# A nanobody against a stress responsive A/B barrel domain

A phenylalanine, set in a loop between a helix and a strand, marks a largely nonpolar site on the Stress responsive A/B Barrel Domain from Lewinellaceae. The binder is a 125-residue nanobody. All structures and binding outcomes described here are computed, and none is measured.

Target sequence: MSNAPTPGMIHTVYFWLKPSLSEEERADFVRGAEQLGTVPEVLHFYGGAPAATESRDVTDHSFDYSIHLFFENEAAQLAYQLHPIHLKFVDEQAAKFAVVKVFDSKA

Starting nanobody: QVQLQESGGGLVQAGGSLRLSCTTSGFTSELMVDSWFRQAPGEEREFVGEINIGDGSTRYADSVKGRFTISRDNAKNTFYLQMNSLKTEDTAVYYCARGRAFLSPEVRRRSPIPWGQGTQVTVSS

A model of the two together, with the target as the first chain:
Amino acid sequence: MSNAPTPGMIHTVYFWLKPSLSEEERADFVRGAEQLGTVPEVLHFYGGAPAATESRDVTDHSFDYSIHLFFENEAAQLAYQLHPIHLKFVDEQAAKFAVVKVFDSKA
Amino acid sequence: QVQLQESGGGLVQAGGSLRLSCTTSGFTSELMVDSWFRQAPGEEREFVGEINIGDGSTRYADSVKGRFTISRDNAKNTFYLQMNSLKTEDTAVYYCARGRAFLSPEVRRRSPIPWGQGTQVTVSS
């Protein structure tokens, strides 16, 4: 018997960071982003830099980091956004963002 | 560090117009919005509208679309809420706020931001 809810949505975010950031600032961004996976409403968390896949017209390796979070539903995703861990991430890291793109899909 | 000061409130007849100002200082970026919220007695603060600092695009709550317009004067670090065709239900304390464009107004409303005292708008019948 599973105690975990079945995922109902996937929240995916791609980050382009400011080119002026130091390697230390970029590493701190990754540390902060990985903390998002500890929010209780997050069922699964995956994060990463662009993979070294073949470059094609439809591939976009230009982002710096992506995160992929699974939630039971839209209400759980809202609770995540309001969670102190998420608010701390925004407070500490958002000045580093050049572009942010969010893709929310049904699971 | 970010400071915002509302002004321009007052008493106005229904059908009338009023312009609110918000003078801003502190950090800005292309990923930020400047927003207006309002709060009637006994109600939660509600989103009114916003202007994106990066591209100047605007969004409005359904209740004010077509009547309210937001604009920004970068040289004066000021943005405005032009309110036309005012109704008695527009009576509220109006607040300005700065937030991250990638957060929804609902999240920004509930986030720990220092709210000022606002400016009172009273629309009489």

Numbering is sequential along each chain, and target residues are always labelled as such. Initially, L31 in CDR1 meets that phenylalanine, target F97, while CDR3 contacts target L78, Q81, L82, V90, A94 and F97. Each mutant is made from and compared with the reference, the best design so far.

## CDR3 along the helical face

The P105V/S111A mutant shows better predicted binding. Position 105 has no steady contact either way, but A111 rests against target L87, which serine only grazes. Shedding a hydroxyl beside leucine plausibly helps, although neither change is isolated. Both are carried forward.

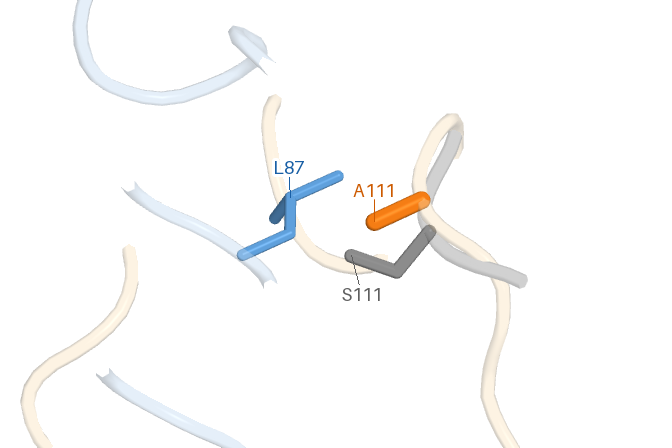
S111A beside target L87, with the old side chain gray, the new one orange and the target's residues blue. The close-ups each come from a single predicted structure, whose polar contacts are dashed; the text follows the consensus of the predictions, so the two can differ.

L103A/A111L is a loss for modelled binding. Alanine at 103 no longer reaches target V90, the larger L111 only brushes target L87, and E106 leaves target L78. Side-chain fit seems to matter beyond hydrophobicity, and the reference stands.

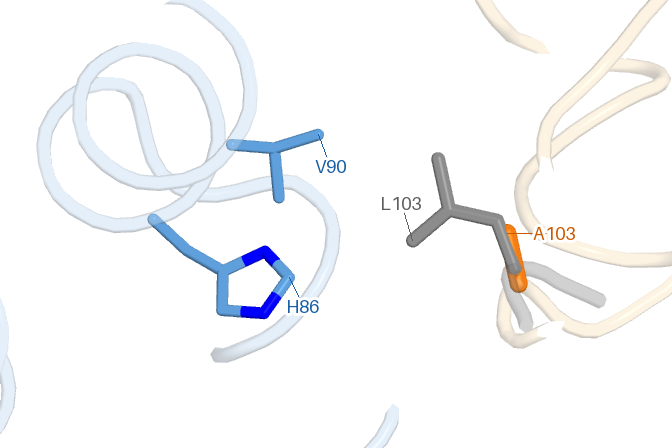
L103A with target H86 and V90.

Carrying L31I, R100W and E106M, the nanobody is predicted to bind more strongly and becomes the reference. Arginine at 100 meets only target A94, whereas tryptophan spans target V90, A94 and A95. I31 and M106 keep their predecessors' partners. A broad ring over small nonpolar residues is a likely contributor, though the three changes arrive together.

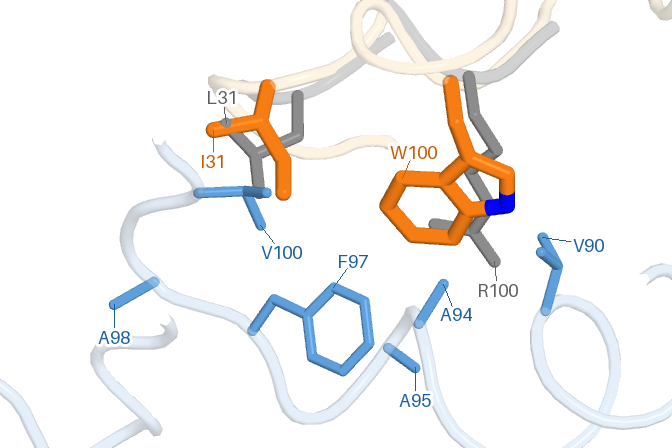
R100W and L31I with target V90, A94, A95 and F97.

Against the reference, I31F/L103Y/V105P loses heavily on predicted affinity. F31 adds target A98, and Y103 adds target L87 and a hydrogen bond to target H86, while position 105 remains unengaged. However, W100 loses target A95 and F102 loses target A94, suggesting that the additions disturb existing packing.

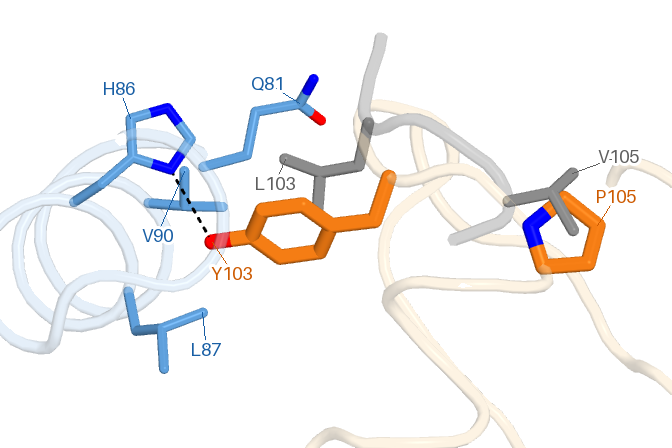
L103Y and V105P with target Q81, H86, L87 and V90.

## The loop and its neighbouring helix

The W100Y/F102L/R110Y mutant shows much poorer computed binding. In the reference, W100 and F102 share target V90 and A94, F102 also reaches target F97 and V100, and R110 skims target L82. The mutant cannot be placed reliably, so its contacts are unknown.

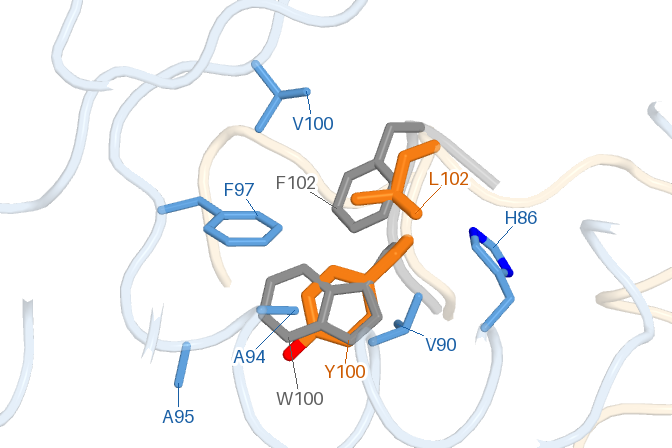
F102L and W100Y with target V90, A94, A95 and F97.

I31F/F102I/L103E is a large loss for predicted binding. Position 31 trades target F97 for target K18, and I102 gives up target A94 and V100. E103 still meets target V90, but brings a charge to a nonpolar neighbour. A new contact between P112 and target L87 apparently cannot compensate.

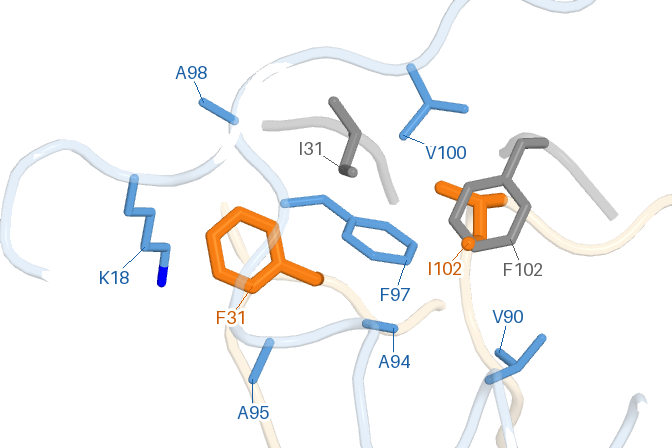
F102I and I31F with target K18, V90, A94, F97 and V100.

With W100V and V107H, the nanobody is expected to bind far more weakly. The changes remove the ring covering target V90, A94 and A95, and put a polar ring where valine meets target Q81 and L82. No dependable pose shows what replaces these contacts.

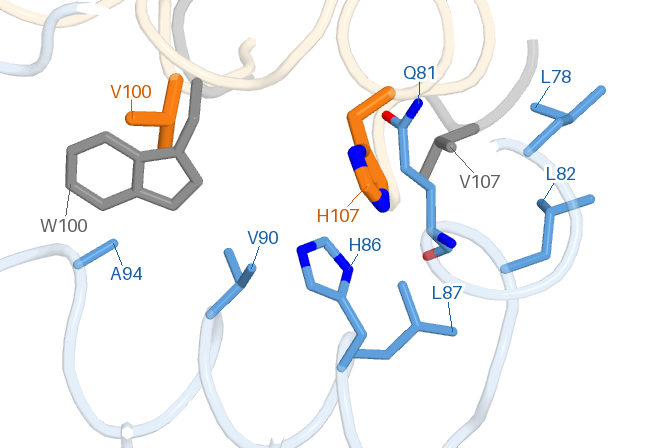
V107H and W100V laid onto the reference pose, with target Q81, L82, V90 and A94.

I31S/L103I/S104R falls far behind the reference on modelled affinity. Serine offers less nonpolar surface than the isoleucine beside target F97, I103 branches differently from the leucine on target V90, and arginine replaces a small residue near target L78 and Q81. Any could matter, but the mutant's placement is uncertain.

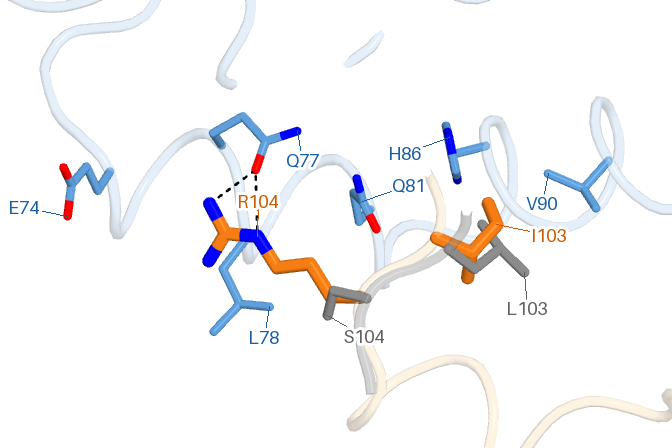
S104R and L103I with target L78, Q81 and V90.

The W100Y/M106W/V107F mutant shows much poorer predicted binding. W106 adds target L82, F107 adds target H86 and L87, and S104 hydrogen-bonds to target Q81. Yet Y100 retains only target A94, and F102 leaves target V90. Coverage near the loop seems to outweigh gains farther along the helical face.

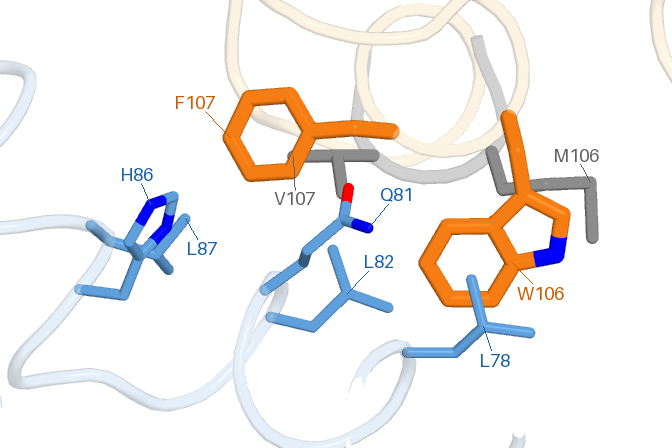
V107F and M106W with target L78, Q81, L82, H86 and L87.

I31V/W100E/R110K is a large loss for computed binding. V31 adds target V99, and lysine at 110 grazes target L82 as arginine does. E100 keeps target A94 but loses target V90 and A95, and a carboxylate is probably ill suited to this nonpolar patch.

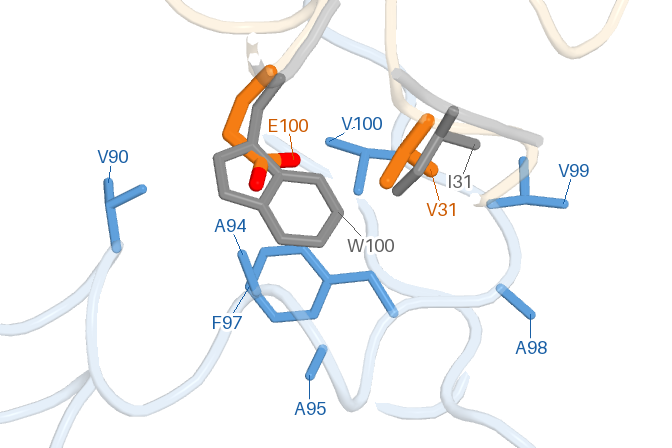
I31V and W100E with target V90, A94, A95, F97 and V99.

Carrying I31F and L103P, the nanobody is predicted to be a far weaker binder. Phenylalanine adds bulk where isoleucine meets target F97, while proline replaces the leucine on target V90 and may distort the CDR3 backbone. Without a trustworthy pose, the cause stays open.

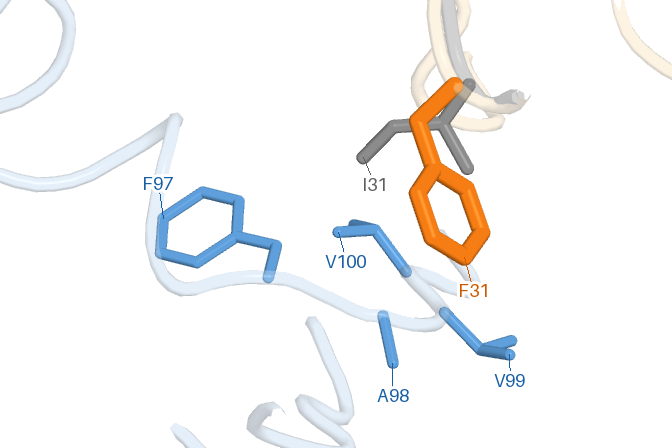
I31F laid onto the reference pose, with target F97, A98, V99 and V100.

Against the reference, F27L/F102L loses heavily on expected affinity. Position 27 in CDR1 releases target A95, and L102 keeps target V90 and F97 but loses target A94 and V100. Leucine preserves the hydrophobic character of both phenylalanines, but apparently lacks their reach.

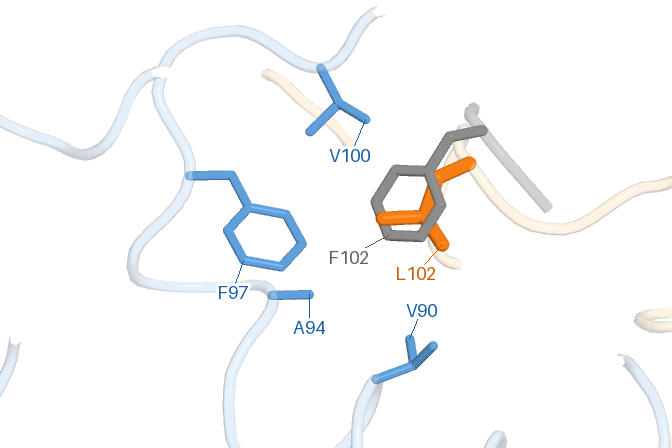
F102L with target V90, A94, F97 and V100.

The W100V/F102V mutant shows far poorer modelled binding. Two short, branched side chains replace the rings that together cover target V90, A94, A95, F97 and V100. They are probably too small for that surface, although no reliable pose confirms this.

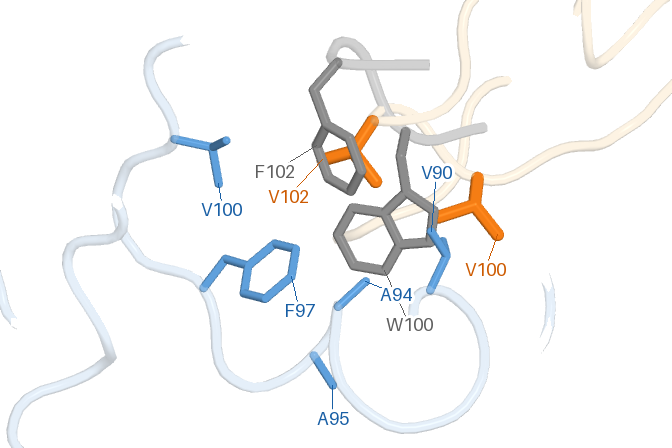
F102V and W100V with target V90, A94, A95, F97 and V100.

L103W/V107I is a large loss for predicted binding. Despite its size, W103 contacts only target V90, as leucine does. I107 adds target L78, but W100 slips off target A95, so the extra bulk may unsettle CDR3. The reference remains the design that introduces W100.

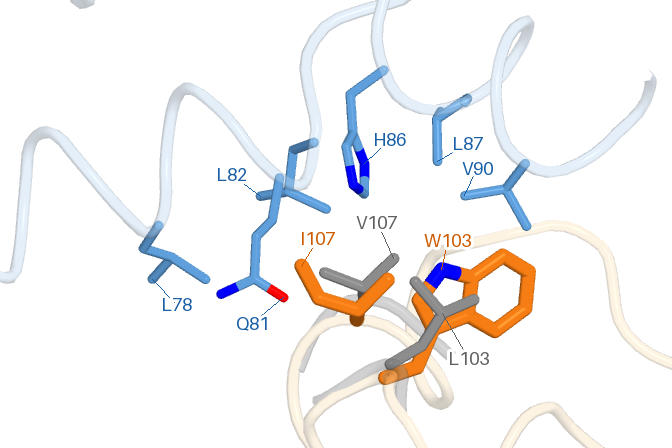
V107I and L103W with target L78, Q81, L82 and V90.

## The strand and the margins of the site

Carrying I31L, N52D and M106E, the nanobody is predicted to bind more strongly, and all three changes are kept. Positions 31 and 106 return to their starting residues. L31 holds target F97 and adds target A98, while E106 lies against target L78 as methionine does. Position 52 in CDR2 has no steady contact before or after. Leucine may fit the start of the strand better, but the two added negative charges could also contribute.

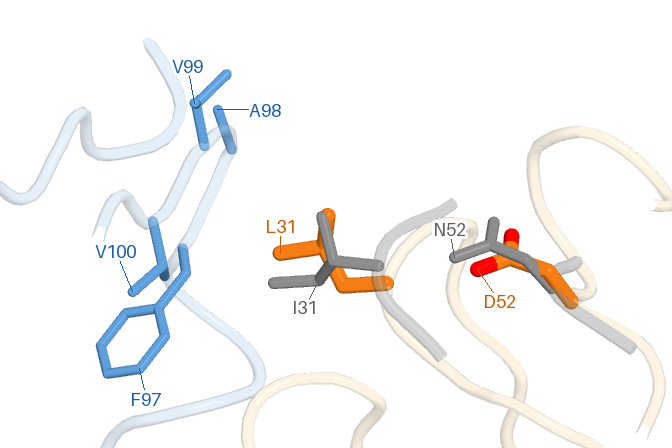
I31L and N52D with target F97, A98, V99 and V100.

Against this new reference, L31F/P112F loses heavily on computed affinity. F31 retains target A98 but leaves target F97, and F112 lacks proline's contact with target L87. Both larger residues thus touch less of the target, which suggests poor fit or an altered loop shape.

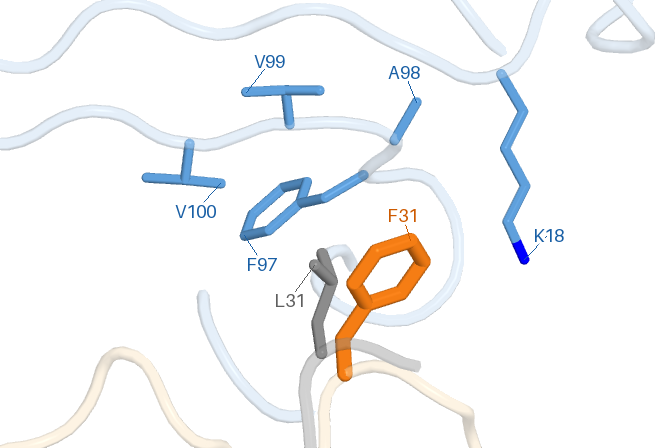
L31F with target K18, F97 and A98.

The L31P/F102Y/L103T mutant shows much poorer predicted binding, and the nanobody shifts on the site. P31 only skims target A94 and F97, F27 leaves target A95, and T103 stays on target V90. Y102 hydrogen-bonds to the backbone of target A98 but keeps only target V100 among its former partners. Further hydrogen bonds, a backbone one between E30 and target K18 and another between S104 and target Q81, seem not to repay the lost packing.

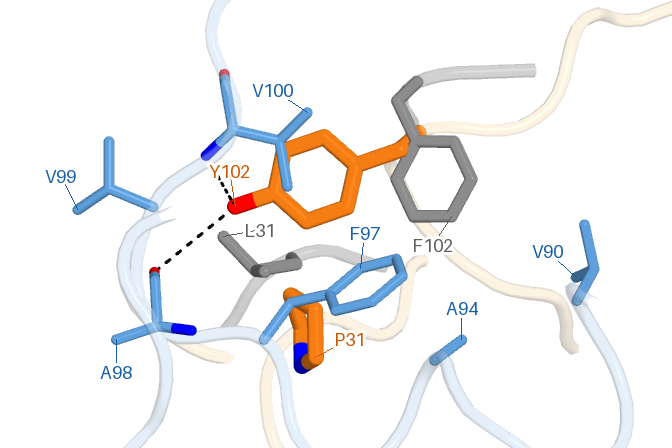
F102Y and L31P with target V90, A94, F97, A98 and V100.

W100L/S104M is a large loss for modelled binding. M104 settles against target L78 and Q81, where serine only brushes the latter. L100, however, reaches just target A94, and F102 loses that same residue. Again, added contact along the helical face appears not to offset thinner coverage near the loop.

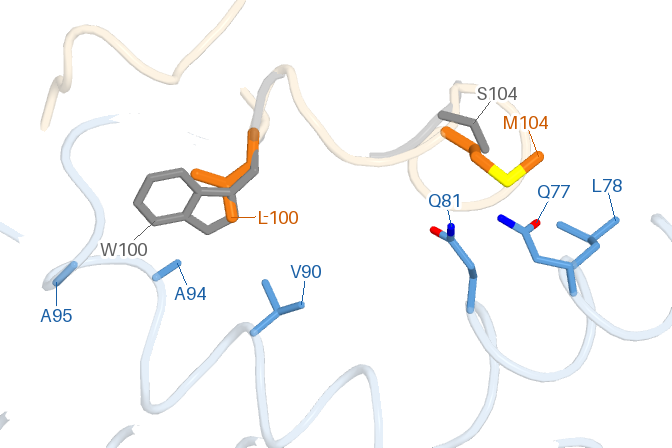
W100L and S104M with target L78, Q81, V90, A94 and A95.

## The interface as a whole

The best design overall is the I31L/N52D/M106E mutant. Its net differences from the start are N52D, R100W, P105V and S111A, and it is predicted to bind far better.

Final nanobody: QVQLQESGGGLVQAGGSLRLSCTTSGFTSELMVDSWFRQAPGEEREFVGEIDIGDGSTRYADSVKGRFTISRDNAKNTFYLQMNSLKTEDTAVYYCARGWAFLSVEVRRRAPIPWGQGTQVTVSS

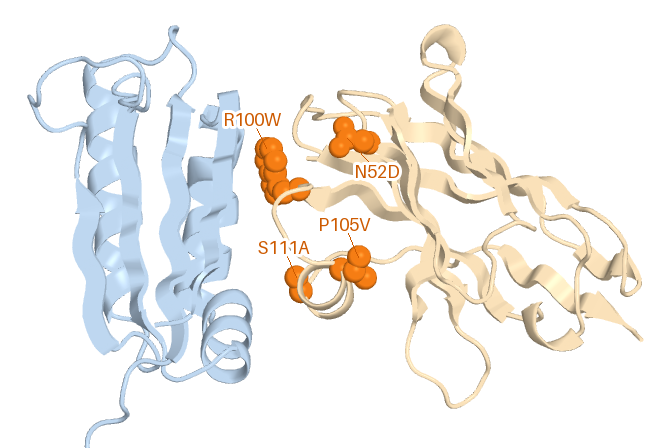
The final complex, with the target pale blue, the binder pale orange and side chains that differ from the start as orange spheres.

The predictions favor two aromatic side chains at the centre of the interface: W100 across target V90, A94 and A95, and F102 against target V90, A94, F97 and V100. Every mutant replacing either fares far worse, although changes always come in groups and individual roles are inferred.

Around this pair, the predictions favor moderate nonpolar side chains: L31 on target F97 and A98, L103 on target V90, V107 on target Q81 and L82, and P112 on target L87. F27 adds a ring against target A95. Charge is tolerated at the margin, where E106 and R110 meet target L78 and L82.

The predictions disfavor smaller or charged residues at 100, aliphatic residues or tyrosine at 102, bulky rings at 31, 103 and 107, and proline at 31 or 103. They also weigh against extra contacts or hydrogen bonds that come at the expense of the central aromatic packing.